# Hydrophobic Strands beside an Acidic Loop: An Antibody against a TonB C-Terminal Domain

## The problem this site poses

A binding site that is part greasy and part charged asks two things of an antibody at once. Its apolar strands and helices call for side chains that shed water, while its acidic loop calls for positive charge. Between them lie exposed backbone groups that want hydrogen-bonding partners.

The target is the TonB C-terminal domain-containing protein from Rhodanobacteraceae, and the binder is an antibody Fv with a heavy chain (HC) and a light chain (LC). Every structure and every outcome here is computed by a prediction model; none has been tested at the bench. Residues are numbered sequentially along each chain.

Target sequence: MQASRVFRPLLLSALVLAAPAWAQNLRKVDPEHLPQYWVMIKQSVDVDIPNSGVNLDKPGCAAISYTIGTDGVPRDLKIEKVVPPGDLGQVALSAVKNFRYGPTLANRINEPVRTYYVVPFNAPPGPDGQRQVMAPCRLTGYGTP

Starting design: VH: QVQLTESGPGLVAPSQSLSITCTVSGFYNPFSTDHWVRQPPGKGLEWLVVITSDGSTSYNSALKSRLSISKDNSKSQVFLKMNSLQTDDTAMYYCARTFLNFYWGQGTTLTVSS VL: DIELTQSPATLSVTPGDSVSLSCRASQSVKRKLHWYQQKSHESPRLLIKYRRILDSGIPSRFSGSGSGTDFTLSINSVETEDFGMYFCQQDHEGRLTFGGGTKLEIK

The predicted pose of the binder on its target:
Amino acid sequence: MQASRVFRPLLLSALVLAAPAWAQNLRKVDPEHLPQYWVMIKQSVDVDIPNSGVNLDKPGCAAISYTIGTDGVPRDLKIEKVVPPGDLGQVALSAVKNFRYGPTLANRINEPVRTYYVVPFNAPPGPDGQRQVMAPCRLTGYGTP
Amino acid sequence: QVQLTESGPGLVAPSQSLSITCTVSGFYNPFSTDHWVRQPPGKGLEWLVVITSDGSTSYNSALKSRLSISKDNSKSQVFLKMNSLQTDDTAMYYCARTFLNFYWGQGTTLTVSS
Amino acid sequence: DIELTQSPATLSVTPGDSVSLSCRASQSVKRKLHWYQQKSHESPRLLIKYRRILDSGIPSRFSGSGSGTDFTLSINSVETEDFGMYFCQQDHEGRLTFGGGTKLEIK
């Protein structure tokens, strides 16, 4: 049964599938608690618009998740929700990629965090209109420690 | 639906100052930028200034020494001030708000004349 | 600042003609080039945003093309309501500039 010894490298393949340890330990912080770690110091006014332009005029939202690195720059951006379906997610992603953060005084080590931002689109005026438009894009799994 | 409305003095003497208010309704977005643009009679559009949602400003370099922009988010208002007016500052003055779409006010006429 | 040069300055046509208006930028504006129509004593009316996306309610006879520095507004079969001023505008990096305009007039 010499062939069975050669096929035991499958244990090596299983180890290759393991996620990096640092990715598993990244703290997730929701937008409400993000100011405990990072403060936005610049946001973009320059967005990218897909050629299709689907639902750009609709009331809606998009949720973008990202990691704030030790330099305050967003990385590993992901479109998590888009309401209504269409191109608002790509627009929101292009805006968020240009955010810049500074650490708070309490964040002396510049701790990287995983967070998200909900970009509202075409909301009625006032805080109630913006809140209602943003509500479908709220994410779960970003709690307080 | 975004609506922008300019209000200003209409007629001003040379060497005086202009103050114009833009009131914005129908929409709030933290990424929106607010601009002032003017158009002299029979001529093209000239961009004057922008204020971003974070309060950063950028000015037309030829006019920067005479311009200032500010805003009051609680009133949804954007303010343009322009000093040392001359007769060639006579124009229609527009405010515009941009994010994805471009929304313009109907404009307000400024005449600079003795 | 980025200069936008429109050509021709005036375009005289008969209703039913098809036309193209040119806008050239002094440096790349990527896709951030927009087209407006303006009739006498009116606010600018957005026609096309981001080089080719029609604004809501704009007839399909209007179209846009180009990228980078060279952009074209096309009107397929001009109608009498289309006569007026047309200008391009860019918003690359947050500052606006405008072309000098093309007057579309009846021959």

On the target, Y117, V119 and F121 lie in strands, L88, V91 and A95 in helices, and D46 and D48 in a loop. In the starting design, HC F31, F99 and L100 cover the apolar part, HC N29 hydrogen-bonds to the backbone of P120, and LC K32 forms salt bridges with D46 and D48. Each candidate below alters the best design so far.

## LC R51→Y/G94→D

Scored the LC R51→Y/G94→D variant; predicted detrimental. R51, in CDR-L2, only grazes target N51, and Y51 has no lasting contact. G94, in CDR-L3, sits at the edge of V45; D94 comes near S44, V45 and D46. A likely reason is charge, since D94 brings a negative group close to the acidic D46. The starting design remains the best so far.

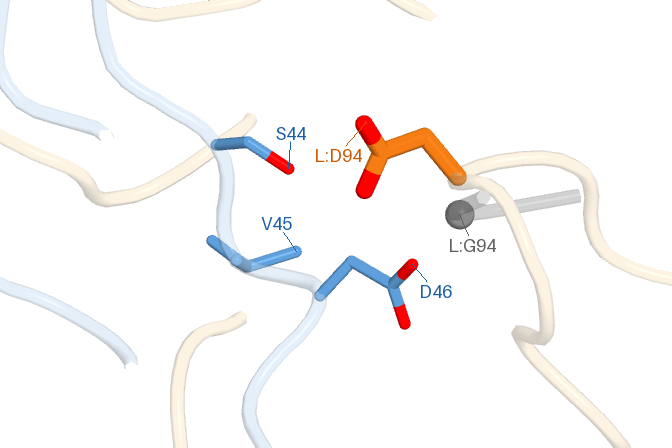
LC G94→D in close-up, with the old side chain in gray, the new one in orange and target residues S44, V45 and D46 in blue. Only one of the repeated predictions is pictured each time, with dashes for its possible hydrogen bonds; some don't hold up in repeat predictions, and the text doesn't count them.

## HC S53→K/LC H92→R

Substitution: HC S53→K/LC H92→R. Binding call: predicted improved relative to the best design so far. The contacts do not explain it. S53, in CDR-H2, gives up a hydrogen bond to target Q43, and K53 finds no steady partner. In CDR-L3, H92 grazes D46, while R92 settles on nothing. Added positive charge facing an acidic target may help at a distance, but that is only an inference. Both substitutions carry forward.

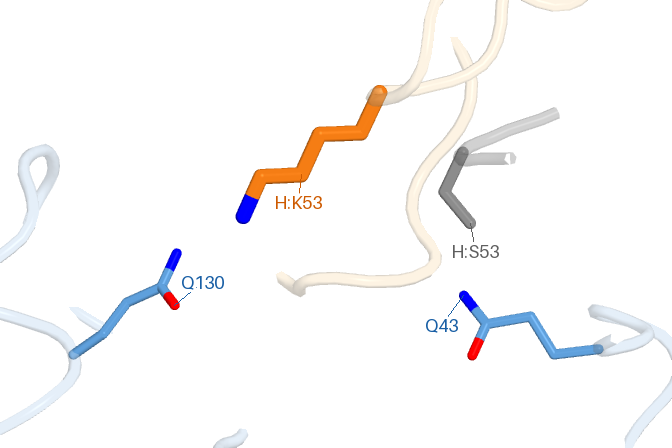
HC S53→K in close-up, with target residues Q43 and Q130.

## HC Y28→L/N29→I/LC Y50→I

HC Y28→L/N29→I/LC Y50→I: a far worse binder, by prediction. In the best design so far, Y28 of CDR-H1 pairs backbone to backbone with target A123 and lies against Q130. Its neighbor N29 hydrogen-bonds to both the side chain and the backbone of N122, and LC Y50 rests on I49. The model cannot place the new complex reliably, so the replacement contacts are unknown. Isoleucine's inability to hydrogen-bond as asparagine does is a plausible part of the loss. The best design so far is unchanged.

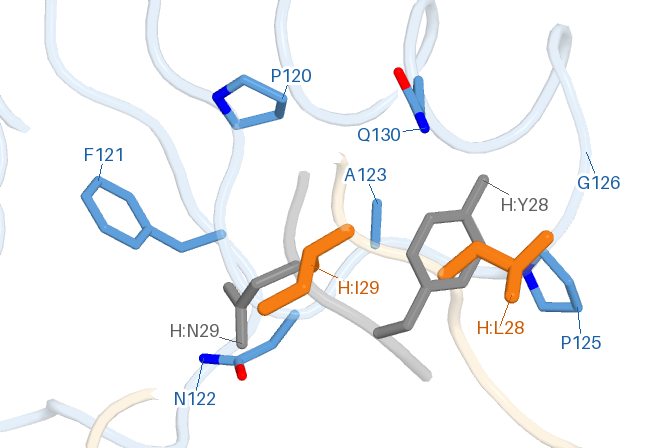
HC Y28→L and N29→I, with the variant laid onto the earlier design's pose, near target residues P120, F121, N122, A123, P125, G126 and Q130.

## HC P30→M/T33→K/LC D55→N

Scored the HC P30→M/T33→K/LC D55→N variant; predicted beneficial. P30, in CDR-H1, sits against target P120; M30 keeps that contact and adds Y117. T33 has no steady contact, whereas K33 lies along V45. Position 55 of CDR-L2 touches nothing before or after. The longer side chains at 30 and 33 probably reach more of the target, though the candidate does not separate their effects. It becomes the best design so far.

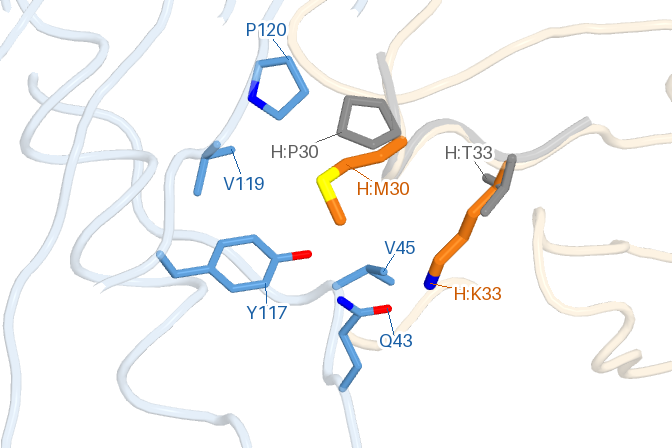
HC P30→M and T33→K in close-up, with target residues Q43, V45, Y117, V119 and P120.

## HC N29→H/LC R51→A/R52→S

Substitution: HC N29→H/LC R51→A/R52→S. Binding call: predicted weakened relative to the best design so far. N29 hydrogen-bonds to the side chain and backbone of target N122 and touches F121; H29 instead bonds to the backbone of P120. On the light chain, R51 loses its hydrogen bond to N51, and S52 merely skims the residue that R52 covered. LC K30 gains a salt bridge with D48. Histidine's different shape may cost the N122 contacts, but the shares of the three changes are unresolved. None is kept.

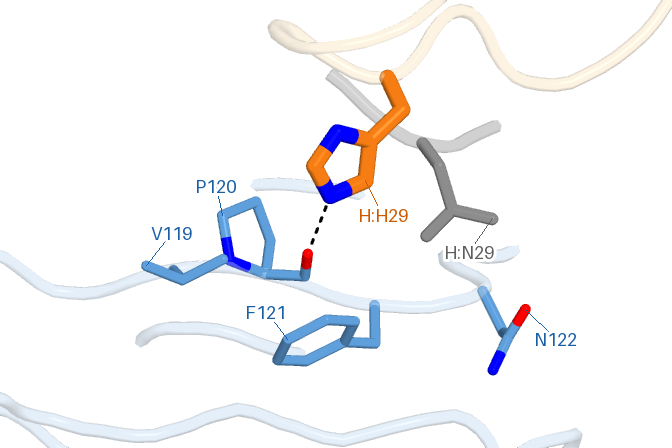
HC N29→H in close-up, with target residues V119, P120, F121 and N122.

## HC F27→L/N29→V/F31→L/F99→K

HC F27→L/N29→V/F31→L/F99→K: a worse binder, by prediction. L27 keeps target N122 but leaves P59 and P124, and V29 has only a fleeting touch on N122 in place of hydrogen bonds. L31 still covers V45, A95 and V119, and adds V47 and F121. In CDR-H3, F99 leaves V47 and F121, and K99 forms a salt bridge with D46. That new ion pair apparently does not repay what is lost, perhaps because a charged lysine suits an apolar patch poorly. The previous best stands.

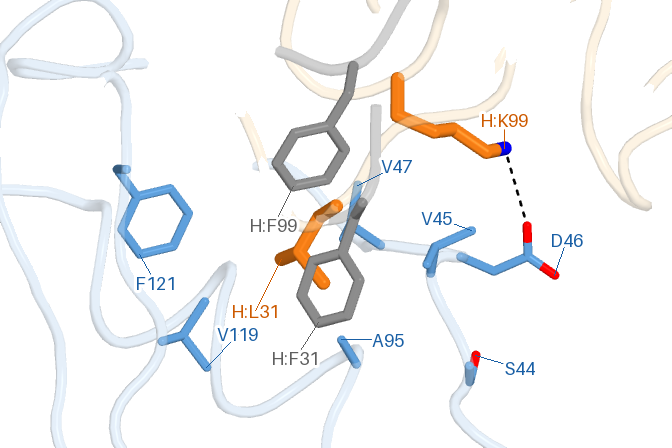
HC F31→L and F99→K in close-up, with target residues S44, V45, D46, V47, A95, V119 and F121.

## HC N29→T/LC I53→Y

Scored the HC N29→T/LC I53→Y variant; predicted strongly detrimental. T29 loses the hydrogen bonds to target N122 and only brushes P120. In CDR-L2, Y53 stays against G53, as I53 does, and adds hydrogen bonds to the backbone of P50 and N51. Elsewhere, HC Y28 loses its backbone pairing with N122. Threonine is smaller than asparagine and lacks its amide, which may be why it cannot stand in. The candidate is set aside.

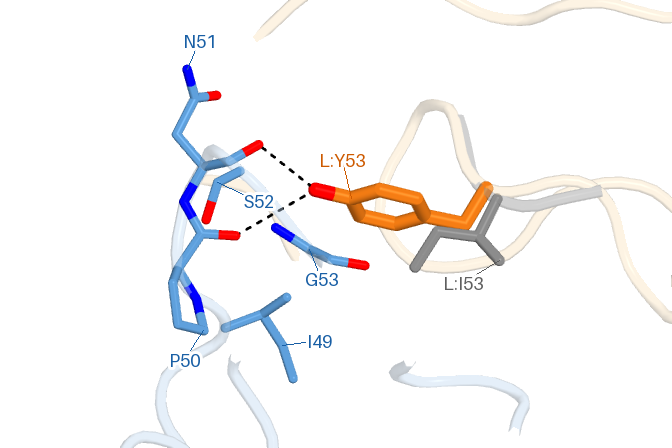
LC I53→Y in close-up, with the old binder laid onto the new pose, near target residues I49, P50, N51, S52 and G53.

## HC N101→G/LC R31→Y/K32→F/Y50→L

Substitution: HC N101→G/LC R31→Y/K32→F/Y50→L. Binding call: predicted far weaker than the best design so far. Y31, in CDR-L1, contacts I49, P50 and N51 and hydrogen-bonds to the backbone of I49, where R31 touches N51 alone. L50 still covers I49, and G101 gives up a marginal contact with D57. K32, however, has a salt bridge with D46 and a hydrogen bond to the backbone of V47, and F32 has neither. Losing positive charge opposite an aspartate is a likely cost. No change is adopted.

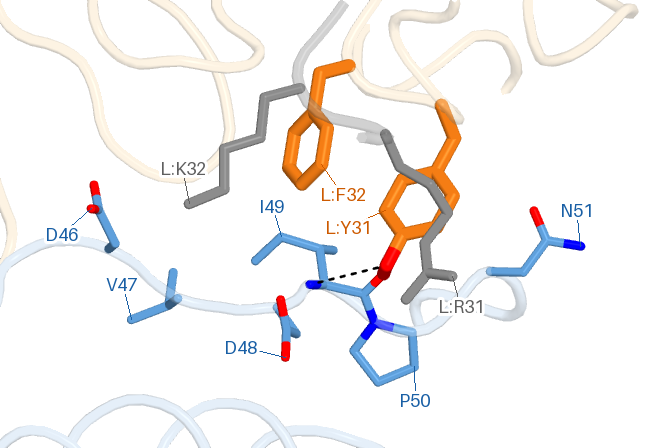
LC R31→Y and K32→F in close-up, with target residues D46, V47, D48, I49, P50 and N51.

## HC F27→Y/L100→Y/LC K32→R/Y50→V

HC F27→Y/L100→Y/LC K32→R/Y50→V: a worse binder, by prediction. Y27 keeps the contacts of F27 with target P59, N122 and P124, and adds A123. V50 stays on I49. R32 retains the hydrogen bond to the backbone of V47 but not the salt bridge with D46. In CDR-H3, L100 touches L56, V91 and F121; Y100 turns to I49, G53 and L56. Tyrosine's extra bulk may push it off V91 and F121. The best design so far stays in place.

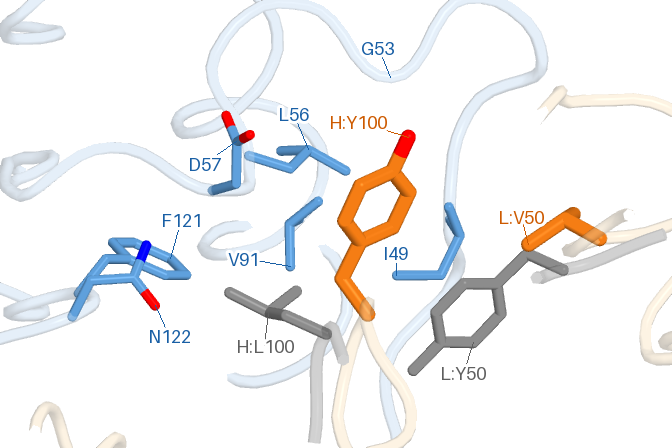
HC L100→Y and LC Y50→V in close-up, with target residues I49, G53, L56, D57, V91, F121 and N122.

## HC N29→F/L100→N/LC R31→G

Scored the HC N29→F/L100→N/LC R31→G variant; predicted strongly detrimental. The starting contacts are the hydrogen bonds of N29 to target N122, the apolar cover of L100 over L56, V91 and F121, and the contact of R31 with N51. No trustworthy placement emerges for the new complex, so what replaces them cannot be said. A polar amide at position 100, among apolar neighbors, is one likely problem. Nothing carries forward.

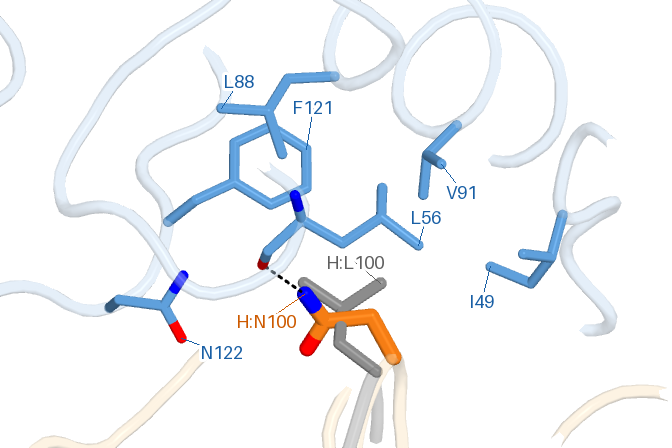
HC L100→N in close-up, with target residues I49, L56, L88, V91, F121 and N122.

## HC L100→F/LC E93→A

Substitution: HC L100→F/LC E93→A. Binding call: predicted far weaker than the best design so far. Taken alone, F100 looks richer than L100: it keeps target L56, V91 and F121 and adds I49 and N122. Position 93 of CDR-L3 grazes D46 either way. Yet the whole binder shifts, and HC F27 leaves P59, N122 and P124. The larger ring may force that shift, a reminder that local contacts can mislead. The earlier design is retained.

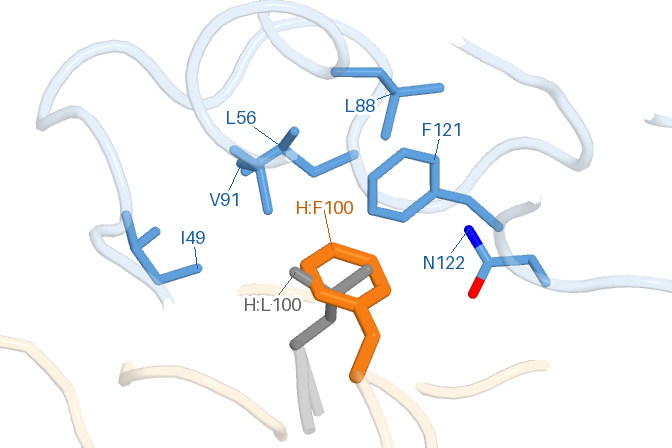
HC L100→F in close-up, with target residues I49, L56, L88, V91, F121 and N122.

## HC K33→I/LC R52→Y

HC K33→I/LC R52→Y: a worse binder, by prediction. The contacts offer no explanation: I33 stays on target V45 as K33 does, and Y52 stays on N51 as R52 does. The loss of K33's positive charge near the acidic loop is one possibility, but the pair of changes cannot be separated. The best design so far holds.

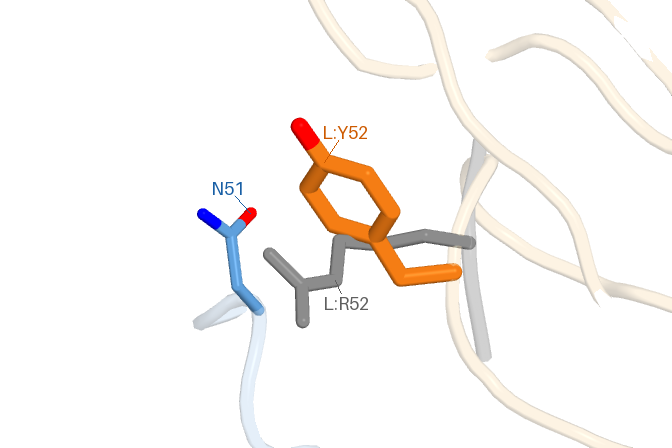
LC R52→Y in close-up, with target residue N51.

## HC G26→K/Y28→H/F31→Y

Scored the HC G26→K/Y28→H/F31→Y variant; predicted strongly detrimental. Y31 gains a hydrogen bond to target Y117 and touches F99 of the target, but leaves Q43 and A95. K26 keeps only a faint contact with P125. Y28 pairs backbone to backbone with N122 and A123, while H28 just skims Q130. F27 also leaves P59 and N122. Losing the backbone pairing is a probable cost, whatever the share of each substitution. All three are dropped.

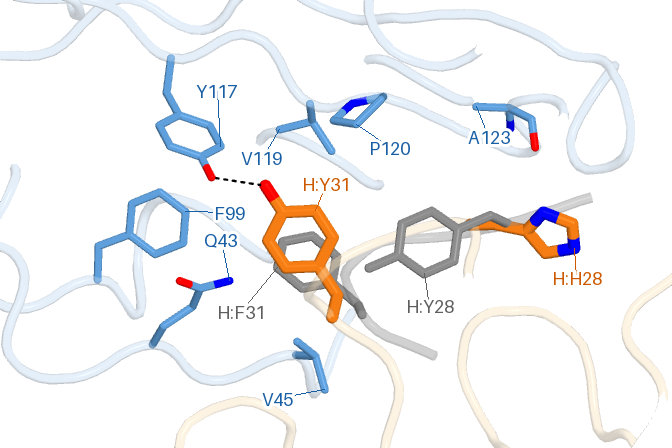
HC F31→Y and Y28→H in close-up, with target residues Q43, V45, F99, Y117, V119, P120 and A123.

## HC Y28→T/LC R51→A/R52→S/G94→L

Substitution: HC Y28→T/LC R51→A/R52→S/G94→L. Binding call: predicted improved relative to the best design so far. T28 keeps the backbone pairing with target N122 and A123. A51 loses the hydrogen bond to N51, S52 only grazes that residue, and L94 has no steady contact. Meanwhile, the unaltered LC K30 gains salt bridges with D46 and D48, a likely contributor given the opposite charges. R51→A/R52→S also appears in the weaker N29→H candidate, so its effect seems to depend on its company. All four substitutions carry forward.

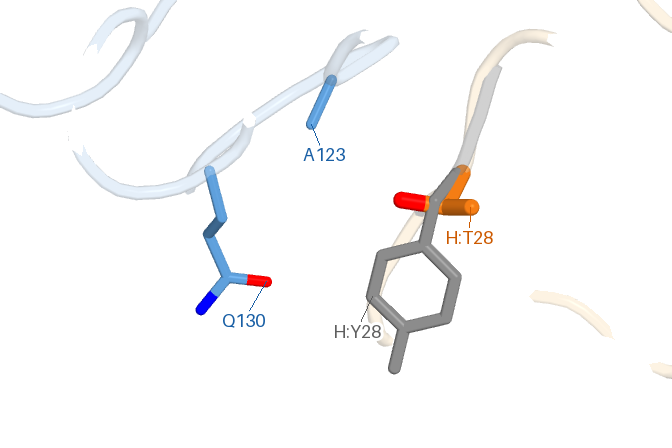
HC Y28→T in close-up, with target residues A123 and Q130.

## HC G26→R/F27→V/L100→V

HC G26→R/F27→V/L100→V: a worse binder, by prediction. R26 improves on G26's slight contact, hydrogen-bonding to the backbone of target A123 and touching P124. V100 keeps F121 and adds I49 and L56. But F27 covers P59, N122, A123 and P124, whereas V27 meets only Q130, and T28 loses its backbone pairing. Valine is probably too small to replace the phenylalanine. The best design so far is not displaced.

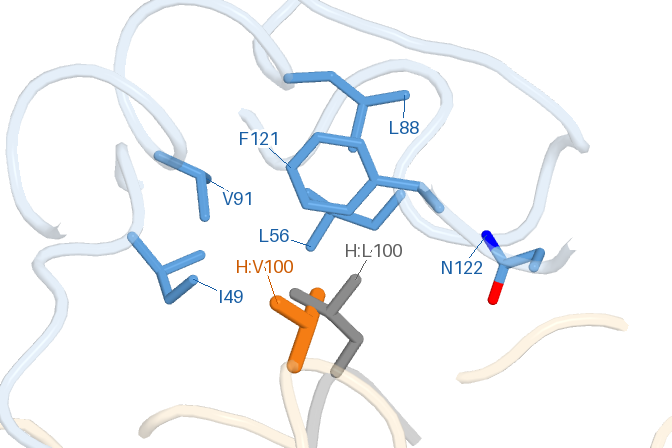
HC L100→V in close-up, with target residues I49, L56, L88, V91, F121 and N122.

## HC G26→D/T28→D

Scored the HC G26→D/T28→D variant; predicted strongly detrimental. D26 makes only slight contact with target A123, P124 and P125, much as G26 does. T28's backbone pairing with N122 and A123 disappears, and D28 just grazes Q130. HC N101 also loses its hydrogen bond to D57. The lost pairing is a likely cost, though the contacts do not show which aspartate disrupts it. Neither is kept.

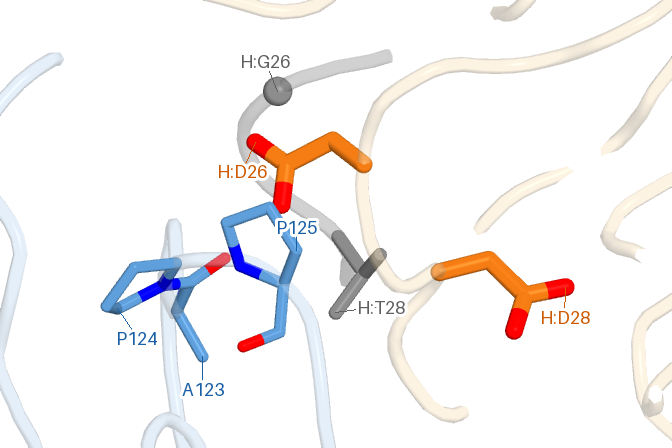
HC T28→D and G26→D in close-up, with target residues A123, P124 and P125.

## The best design overall

The overall best is the HC Y28→T/LC R51→A/R52→S/G94→L candidate, which also carries HC S53→K, P30→M and T33→K and LC H92→R and D55→N. It is predicted to bind far better than the starting design, with a confidently modelled interface. In it, LC R92 forms a salt bridge with target D46.

Final design: VH: QVQLTESGPGLVAPSQSLSITCTVSGFTNMFSKDHWVRQPPGKGLEWLVVITKDGSTSYNSALKSRLSISKDNSKSQVFLKMNSLQTDDTAMYYCARTFLNFYWGQGTTLTVSS VL: DIELTQSPATLSVTPGDSVSLSCRASQSVKRKLHWYQQKSHESPRLLIKYASILNSGIPSRFSGSGSGTDFTLSINSVETEDFGMYFCQQDRELRLTFGGGTKLEIK

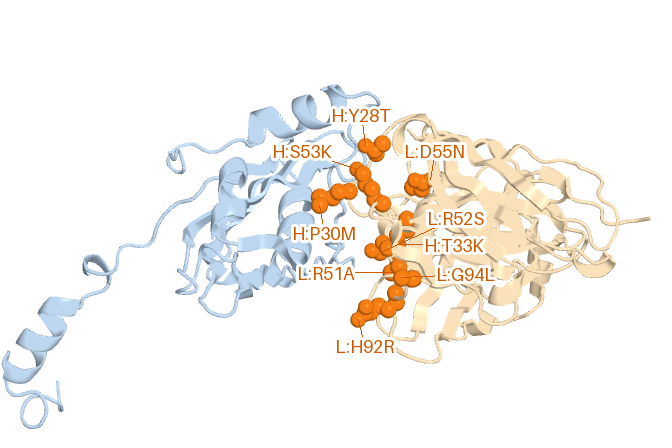
The whole final complex, with the target in pale blue, the binder in pale orange and the side chains that differ from the start as orange spheres.

## What this target wants from a binder

The predictions favor an apolar center built by HC F27, F31, F99 and L100. F27 covers P59, N122, A123 and P124, and its leucine, tyrosine and valine replacements all appear in weaker candidates. L100 seems closely fitted: tyrosine, phenylalanine, valine and asparagine all fare worse there, even when some gain contacts. Extra size or polarity at that position is best avoided.

Beside this center, HC N29 supplies hydrogen bonds to N122. Histidine, isoleucine, valine, threonine and phenylalanine all accompany predicted losses, so asparagine is the choice to keep. Position 28 matters chiefly for its backbone pairing with N122 and A123; threonine preserves it, while histidine and aspartate accompany its loss.

Facing D46 and D48, the predictions favor positive charge on the light chain, from K30, K32 and R92. Replacing K32 with phenylalanine, or even arginine, coincides with weaker predicted binding, and so does placing aspartate at LC 94. On the heavy chain, lysine at 33 accompanies a gain and isoleucine a loss. LC Y50 is also best left alone, since isoleucine, leucine and valine all appear in weaker candidates.

Because every candidate combines substitutions, these lessons are patterns rather than isolated effects. The soundest course is to protect the apolar center, N29 and the backbone pairing, keep positive charge toward the acidic loop, and distrust any new contact that shifts the rest of the interface.